Target, a Tsi6 family immunity protein from an unclassified Microbulbifer: MNYSDVEDCADRALEAVVGLESKHGKSPVLESIKNQMIFVRDNARVGKNPVDELPDGKSFTFGILSSREFASPEELLVKEKLNRVARLLF

Starting nanobody (VHH): QVQLVESGGGLVQPGGSLRLSCAASGFTKRGNILGWFRQDPGKEREFVAALVWIEGETAYADSVKGRFTISRDNAKNTLYLQMNNPKPEDTAVYYCARNRRGVFGEGEERWAYWGQGTQVTVSS

This is the structural model for those sequences.
Amino acid sequence: MNYSDVEDCADRALEAVVGLESKHGKSPVLESIKNQMIFVRDNARVGKNPVDELPDGKSFTFGILSSREFASPEELLVKEKLNRVARLLF
Amino acid sequence: QVQLVESGGGLVQPGGSLRLSCAASGFTKRGNILGWFRQDPGKEREFVAALVWIEGETAYADSVKGRFTISRDNAKNTLYLQMNNPKPEDTAVYYCARNRRGVFGEGEERWAYWGQGTQVTVSS
Repeated sequence: MNYSDVEDCADRALEAVVGLESKHGKSPVLESIKNQMIFVRDNARVGKNPVDELPDGKSFTFGILSSREFASPEELLVKEKLNRVARLLF
Repeated sequence: QVQLVESGGGLVQPGGSLRLSCAASGFTKRGNILGWFRQDPGKEREFVAALVWIEGETAYADSVKGRFTISRDNAKNTLYLQMNNPKPEDTAVYYCARNRRGVFGEGEERWAYWGQGTQVTVSS
């Protein structure tokens, strides 16, 4: 895992989600995805694998949430940024 | 070891219903995202639906949204796919699978521990 790439990619995804929130208002889905991107970024920043830092049995939901909730062209661009984070975590 | 066994496939009339089951074992501490894929002969497996086991979040392919429902029974370690109002284009072999790392992606390469598959045929 390239932790610098994970950190940068998560930070870009976070910025994009904040942009959606600014335009469309807060939601539990956007808040959850933001918190997950912060978690990914901050763990990668200190050289920790974010997947290993989750509590036992827990999974990231940002992929499921964006797949379900993001449909507009602007939202699909953000979903692609989140998909890139997911690929780097894989 | 993770094992997944599908059942419940068969012939169904358009507009009817069918429920697929996937008996799952060997759940891991790294997170468990289970899902359904389907495959026509000569094609790649297509994502149908997914469920994050502990968190309960679900997602669906656009082609099945509103018609299919993914669910689970924690006591039986069983994943379900309820297929309502099936169409001829839903005819396929249906597979249960577990996400490799607990990080969701729709591509079949992100998934492992595939079951044997169960045939669903929607009469035309």

The site comprised a target loop around G57 to F60, the helical stretch from T61 to R68, and a patch around A86, L89 and F90. At the start, the nanobody's CDR1 lay by the loop, CDR2 ran from the loop along the helix, and CDR3 spanned the helix and the F90 patch. Numbering is sequential along each chain, not Kabat or IMGT.

All structures here were modelled, and the effects on binding were predicted from them rather than measured. Each trial started from the best design so far, called the parent sequence.

## Trial 1: E57Y

Following E57Y, the nanobody was predicted to bind far more weakly. In CDR2, E57 had rested against target T61 and L65 and formed a salt bridge with target R68. Tyrosine kept the packing but, being neutral, could not supply the charge pair. CDR1 also lost polar contacts, while CDR3 gained some contacts. The missing salt bridge was a likely cause, and E57 stayed.

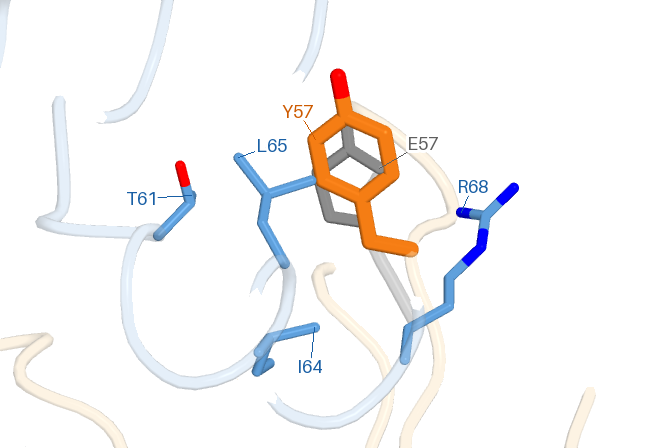
E57Y beside target T61, I64, L65 and R68, with the old side chain gray, the new one orange and target residues blue. Throughout, dashed lines are the polar contacts of just the one model drawn; the text counts only contacts that most of the models share.

## Trial 2: R30Y

The R30Y variant's predicted grip was about as tight as before. Tyrosine at this CDR1 position gave up a salt bridge to target D52 and only grazed the target loop. That bridge apparently added little, as often happens when water competes for the charges. The parent sequence was unchanged.

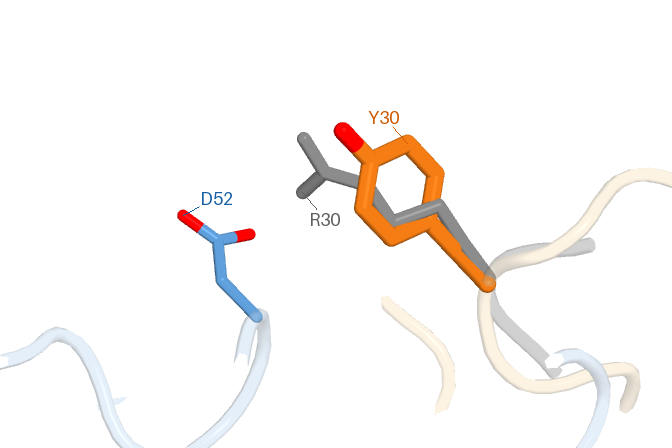
R30Y near target D52.

## Trial 3: G102P

The binder bearing G102P outperformed the parent sequence in the predictions and took its place. Glycine in CDR3 had merely brushed target S59 and F60. Proline nestled against target V51, L54 and S59 and made a backbone-to-backbone hydrogen bond with F60, which binder V103 now also reached. A few CDR1 and CDR2 contacts were lost. The ring probably helped by covering nonpolar surface, and perhaps by restricting the loop's shape.

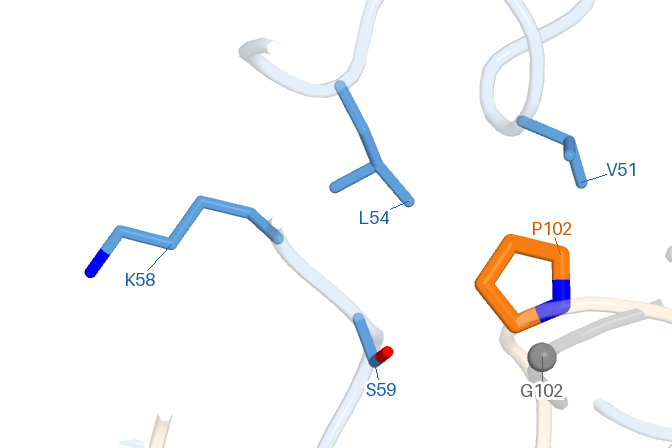
G102P among target V51, L54, K58 and S59.

## Trial 4: R30S+E55Q

Computed scoring placed R30S+E55Q above the parent sequence, and both replacements were carried forward. Binder S30 dropped the salt bridge to target D52 and hardly reached the target. In CDR2, Q55 kept glutamate's contacts with target K58 and T61 and its hydrogen bond to the S59 backbone, so these needed no charge. Binder I54 regained contact with target G57. The contacts did not clearly explain the gain, and neither replacement was tested alone.

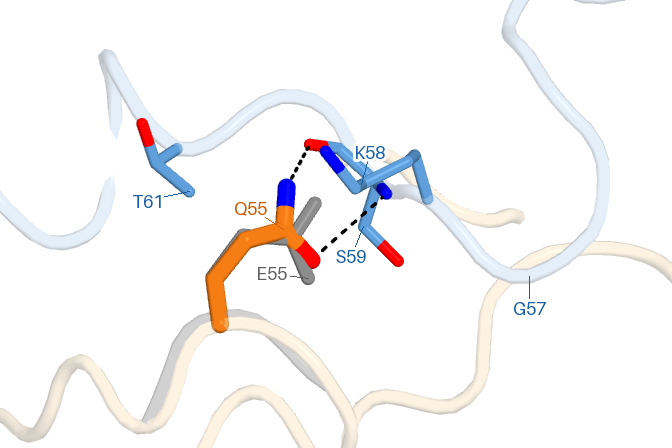
E55Q beside target G57, K58, S59 and T61.

## Trial 5: N32R+F104T

With N32R+F104T, predicted binding was far weaker, and the pair was discarded. In the parent sequence, N32 of CDR1 had skimmed the target loop, while F104 of CDR3 covered target G63 and I64. The variant could not be placed reliably on the target, so its contacts were unknown. Losing the aromatic ring or adding a bulky charge beside the loop could each have been responsible.

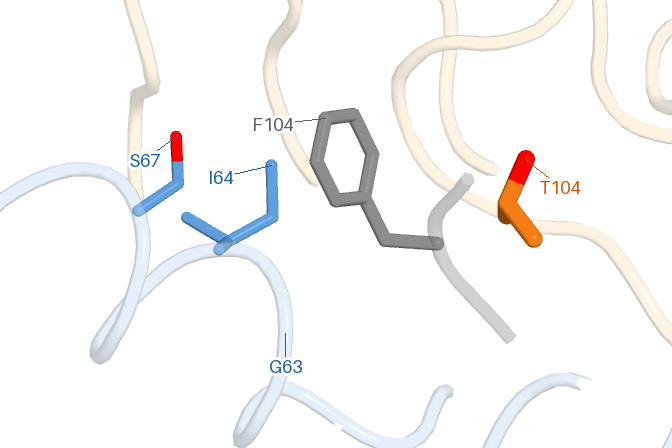
F104T, with the variant laid onto the earlier design's pose, near target G63, I64 and S67.

## Trial 6: G105L

The G105L variant's modelled grip was tighter, and it became the parent sequence. Glycine at this CDR3 position had made no lasting contact, whereas leucine reached target N83, A86, R87 and F90. Binder R100 lost its own contact with F90. Leucine probably paid off by burying unused surface, including the nonpolar stem of the target arginine.

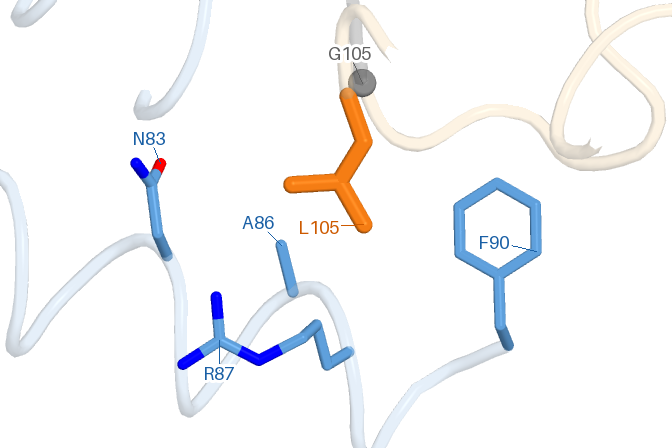
G105L against target N83, A86, R87 and F90.

## Trial 7: R110L

The binder bearing R110L was predicted to underperform the parent sequence, so R110 stayed. Both side chains at this CDR3 position lay against target F90, and the contacts did not explain the drop. A more hydrophobic residue is not automatically a better partner for an aromatic ring, which can also interact well with arginine.

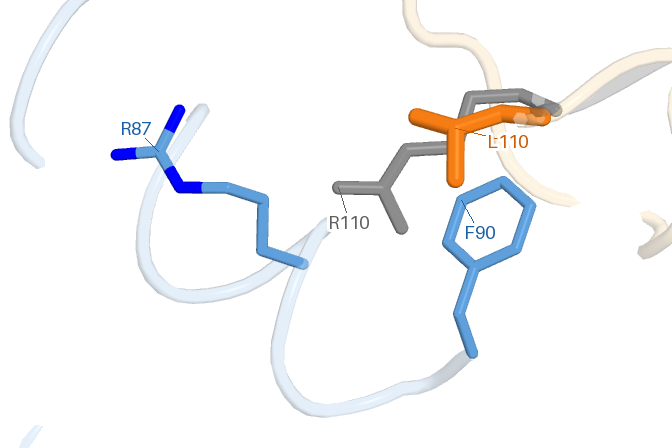
R110L near target R87 and F90.

## Trial 8: S30R+R101S

Scoring of the S30R+R101S model put it below the parent sequence, and neither replacement was kept. Binder R30 recovered the salt bridge to target D52 and touched V51, while S101 in CDR3 still met target F90. Other contacts appeared, but binder V52, P102 and L105 lost touch with target T61, L54 and F90, respectively. That disturbed packing may have outweighed the gains, though the blame could not be assigned to one replacement.

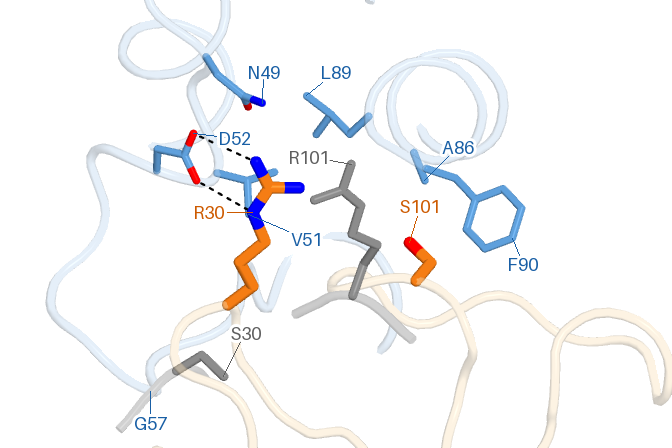
S30R+R101S with nearby target residues, including V51, D52 and F90.

## Trial 9: V103W+L105G

After V103W+L105G, the nanobody was expected to bind far more weakly, and the parent sequence stood. Binder V103 had fitted among target F60, A86, L89 and F90. Tryptophan traded F60 and L89 for target F62, G63 and N83, and binder P102 left target V51, L54 and S59. Glycine also removed the leucine contacts gained in trial 6. The large ring may have displaced CDR3, but its effect was not isolated.

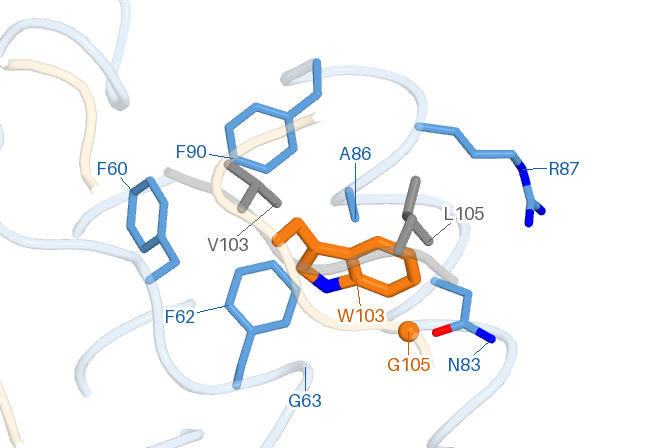
V103W+L105G among target F60, F62, G63, N83, A86, R87 and F90.

## Trial 10: I33W

The I33W variant's computed hold was far looser, so I33 stayed. Isoleucine in CDR1 had touched target S59, and tryptophan extended to T61 and I64 as well. However, binder V52 lost those same target residues, and binder K29 lost its backbone hydrogen bond with target G57. The indole seemed to crowd out a neighbour that already covered this surface.

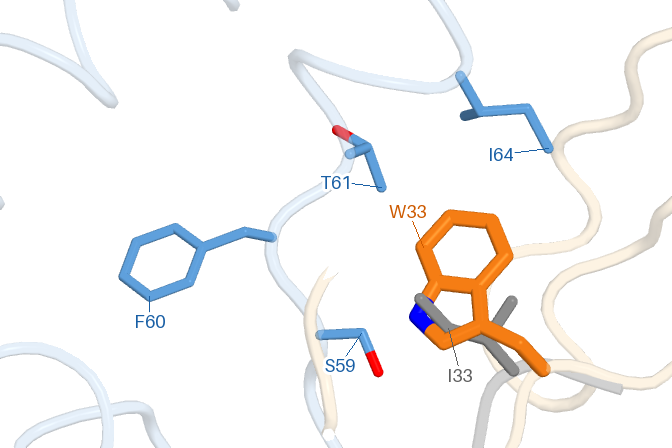
I33W beside target S59, F60, T61 and I64.

## Trial 11: G31I

The binder bearing G31I performed like the parent sequence in the predictions and was not adopted. Glycine in CDR1 had lightly touched target G57, K58 and S59, and isoleucine found no stable partner. Binder S30 and N32 gained loop contacts as K29 lost its hydrogen bond, changes that may have cancelled out.

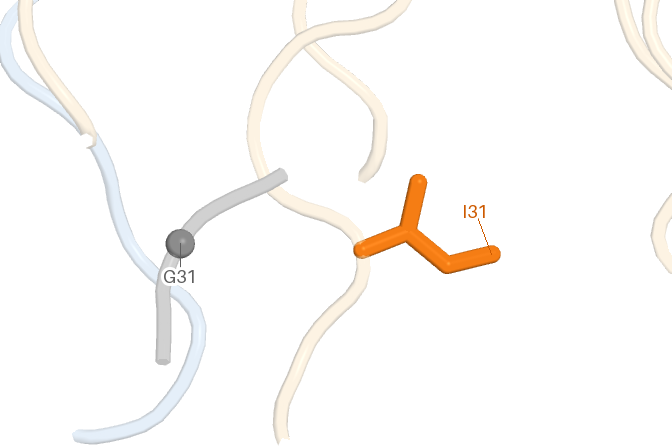
G31I, with the old binder laid onto the new pose and no target residue close enough to draw.

## Trial 12: G31R

Computed scoring placed G31R level with the parent sequence, which was retained. Unlike glycine, arginine hydrogen-bonded to the backbones of target V51, D52 and L54. It also made a backbone hydrogen bond with target G57, while binder K29 lost its own. The cost of desolvating and ordering a long charged side chain may have offset the extra bonds.

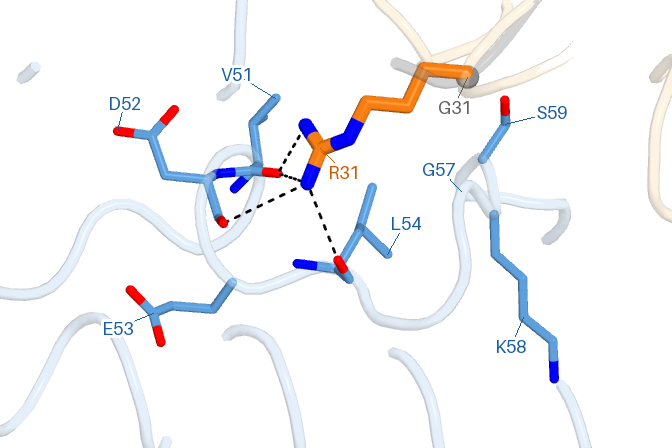
G31R with nearby target residues, including V51, D52, L54 and G57.

## Trial 13: L105S

Following L105S, predicted binding was weaker, so leucine stayed. Serine still touched target F90 but no longer reached N83, A86 or R87, and binder V103 lost target F60. This agreed with trial 6, suggesting that the patch rewarded a larger nonpolar side chain.

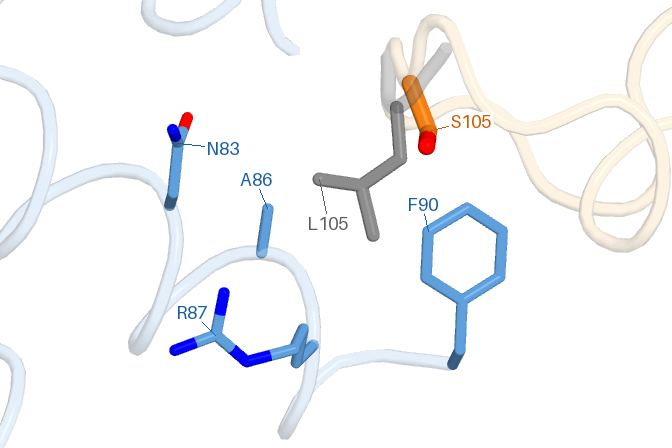
L105S beside target N83, A86, R87 and F90.

## Trial 14: K29S

The K29S variant's expected grip was essentially unchanged, and K29 was kept. This CDR1 position bonded to target G57 through its backbone, which serine did too, so the side chain probably mattered little. Binder L105 lost contact with target N83 at no evident cost.

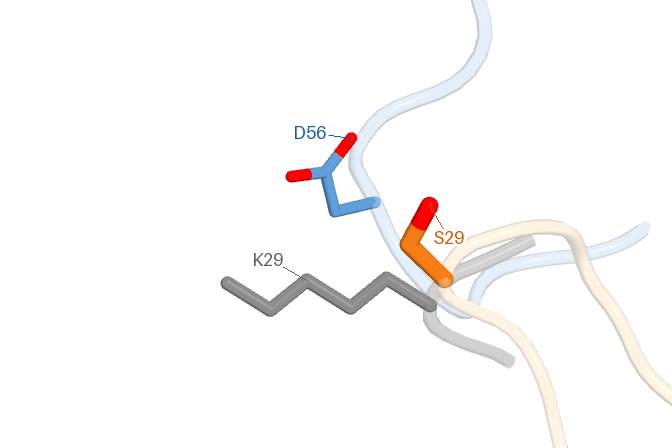
K29S near target D56.

## Trial 15: T58R

The binder bearing T58R was predicted to perform much like the parent sequence and was not carried forward. In CDR2, the T58 backbone had hydrogen-bonded to target R68, whereas arginine made only glancing contact with target I64 and R68. That hydrogen bond appeared to be dispensable.

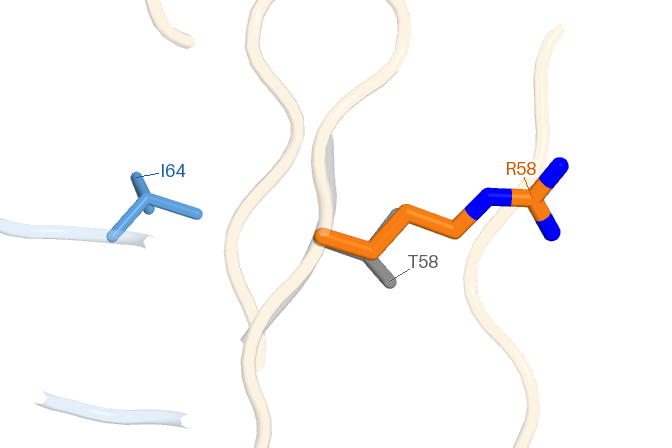
T58R near target I64.

## Trial 16: N99D+P102G

Scoring of the N99D+P102G model placed it far below the parent sequence, and it was dropped. Neither asparagine nor aspartate at CDR3 position 99 had a steady target contact. G102 kept the backbone hydrogen bond with target F60 but lost proline's packing against V51, L54 and S59. Binder V103 also left target F60, and binder R110 came near the like-charged target R87. Trial 3 suggested that losing proline hurt, though N99D may have contributed.

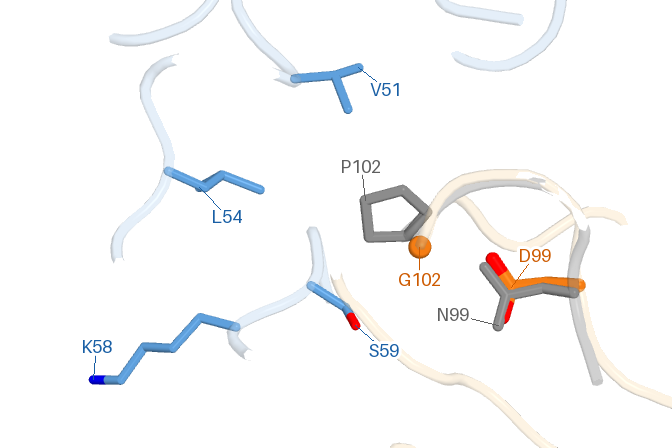
N99D+P102G with target V51, L54, K58 and S59.

## Trial 17: L105D

With L105D, the nanobody was predicted to bind more weakly, and L105 remained. Like serine, aspartate touched only target F90, giving up N83, A86 and R87. No salt bridge formed with target R87, so the nearby opposite charge apparently offered nothing to replace leucine's packing.

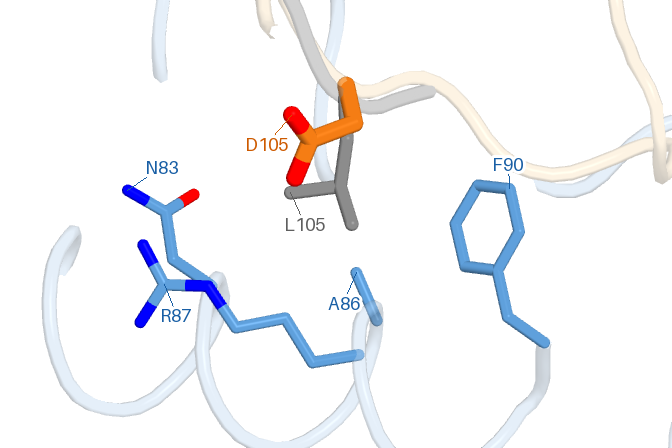
L105D beside target N83, A86, R87 and F90.

## Trial 18: F104M

The F104M variant's modelled grip was looser, so F104 was retained. Methionine met the same target residues, G63 and I64, while binder V103 exchanged target L89 for F62. A flat, rigid ring may cover the helix at a glycine better than a flexible chain does, although the contacts alone did not establish this.

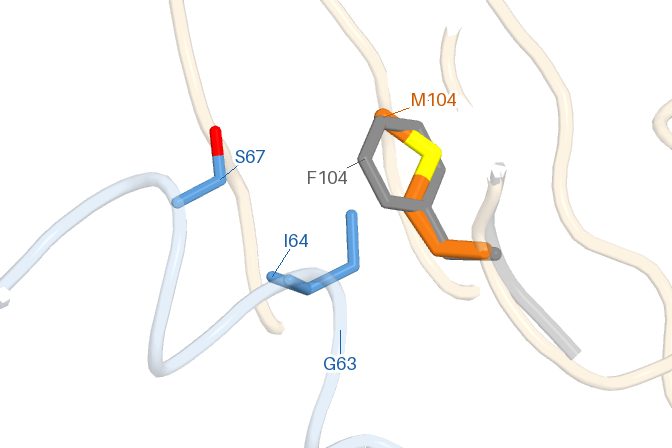
F104M near target G63, I64 and S67.

## The resulting design

The best design carried R30S+E55Q+G102P+G105L. It was predicted to bind far better than the starting nanobody, and its interface was modelled with confidence.

Its sequence: QVQLVESGGGLVQPGGSLRLSCAASGFTKSGNILGWFRQDPGKEREFVAALVWIQGETAYADSVKGRFTISRDNAKNTLYLQMNNPKPEDTAVYYCARNRRPVFLEGEERWAYWGQGTQVTVSS

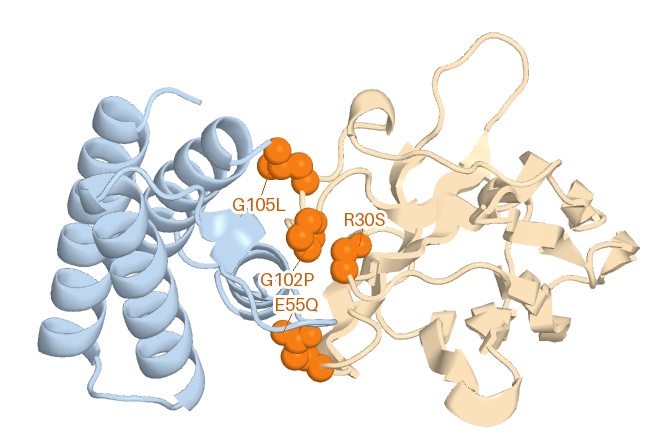
The whole final complex, with the target pale blue, the binder pale orange and side chains that differ from the start as orange spheres.

The predictions favored a CDR3 with closely fitting nonpolar side chains: proline at 102 against target V51, L54 and S59, valine at 103 among target F60, A86, L89 and F90, phenylalanine at 104 over target G63 and I64, and leucine at 105 on the target patch around R87. At binder position 110, they preferred arginine to leucine.

In CDR2, they favored an acidic residue at 57 facing target R68, with binder V52 covering target T61 and I64. Glutamine served at binder position 55 for the hydrogen bond to the target S59 backbone. CDR1 positions 29 to 31 tolerated varied side chains, and extra polar contacts there brought no clear benefit.

The predictions argued against glycine at binder position 102, small or polar residues at 105, and giving up the salt bridge to target R68. They also disfavored tryptophan at binder position 33, and possibly at 103, where new contacts came with the loss of a neighbour's packing.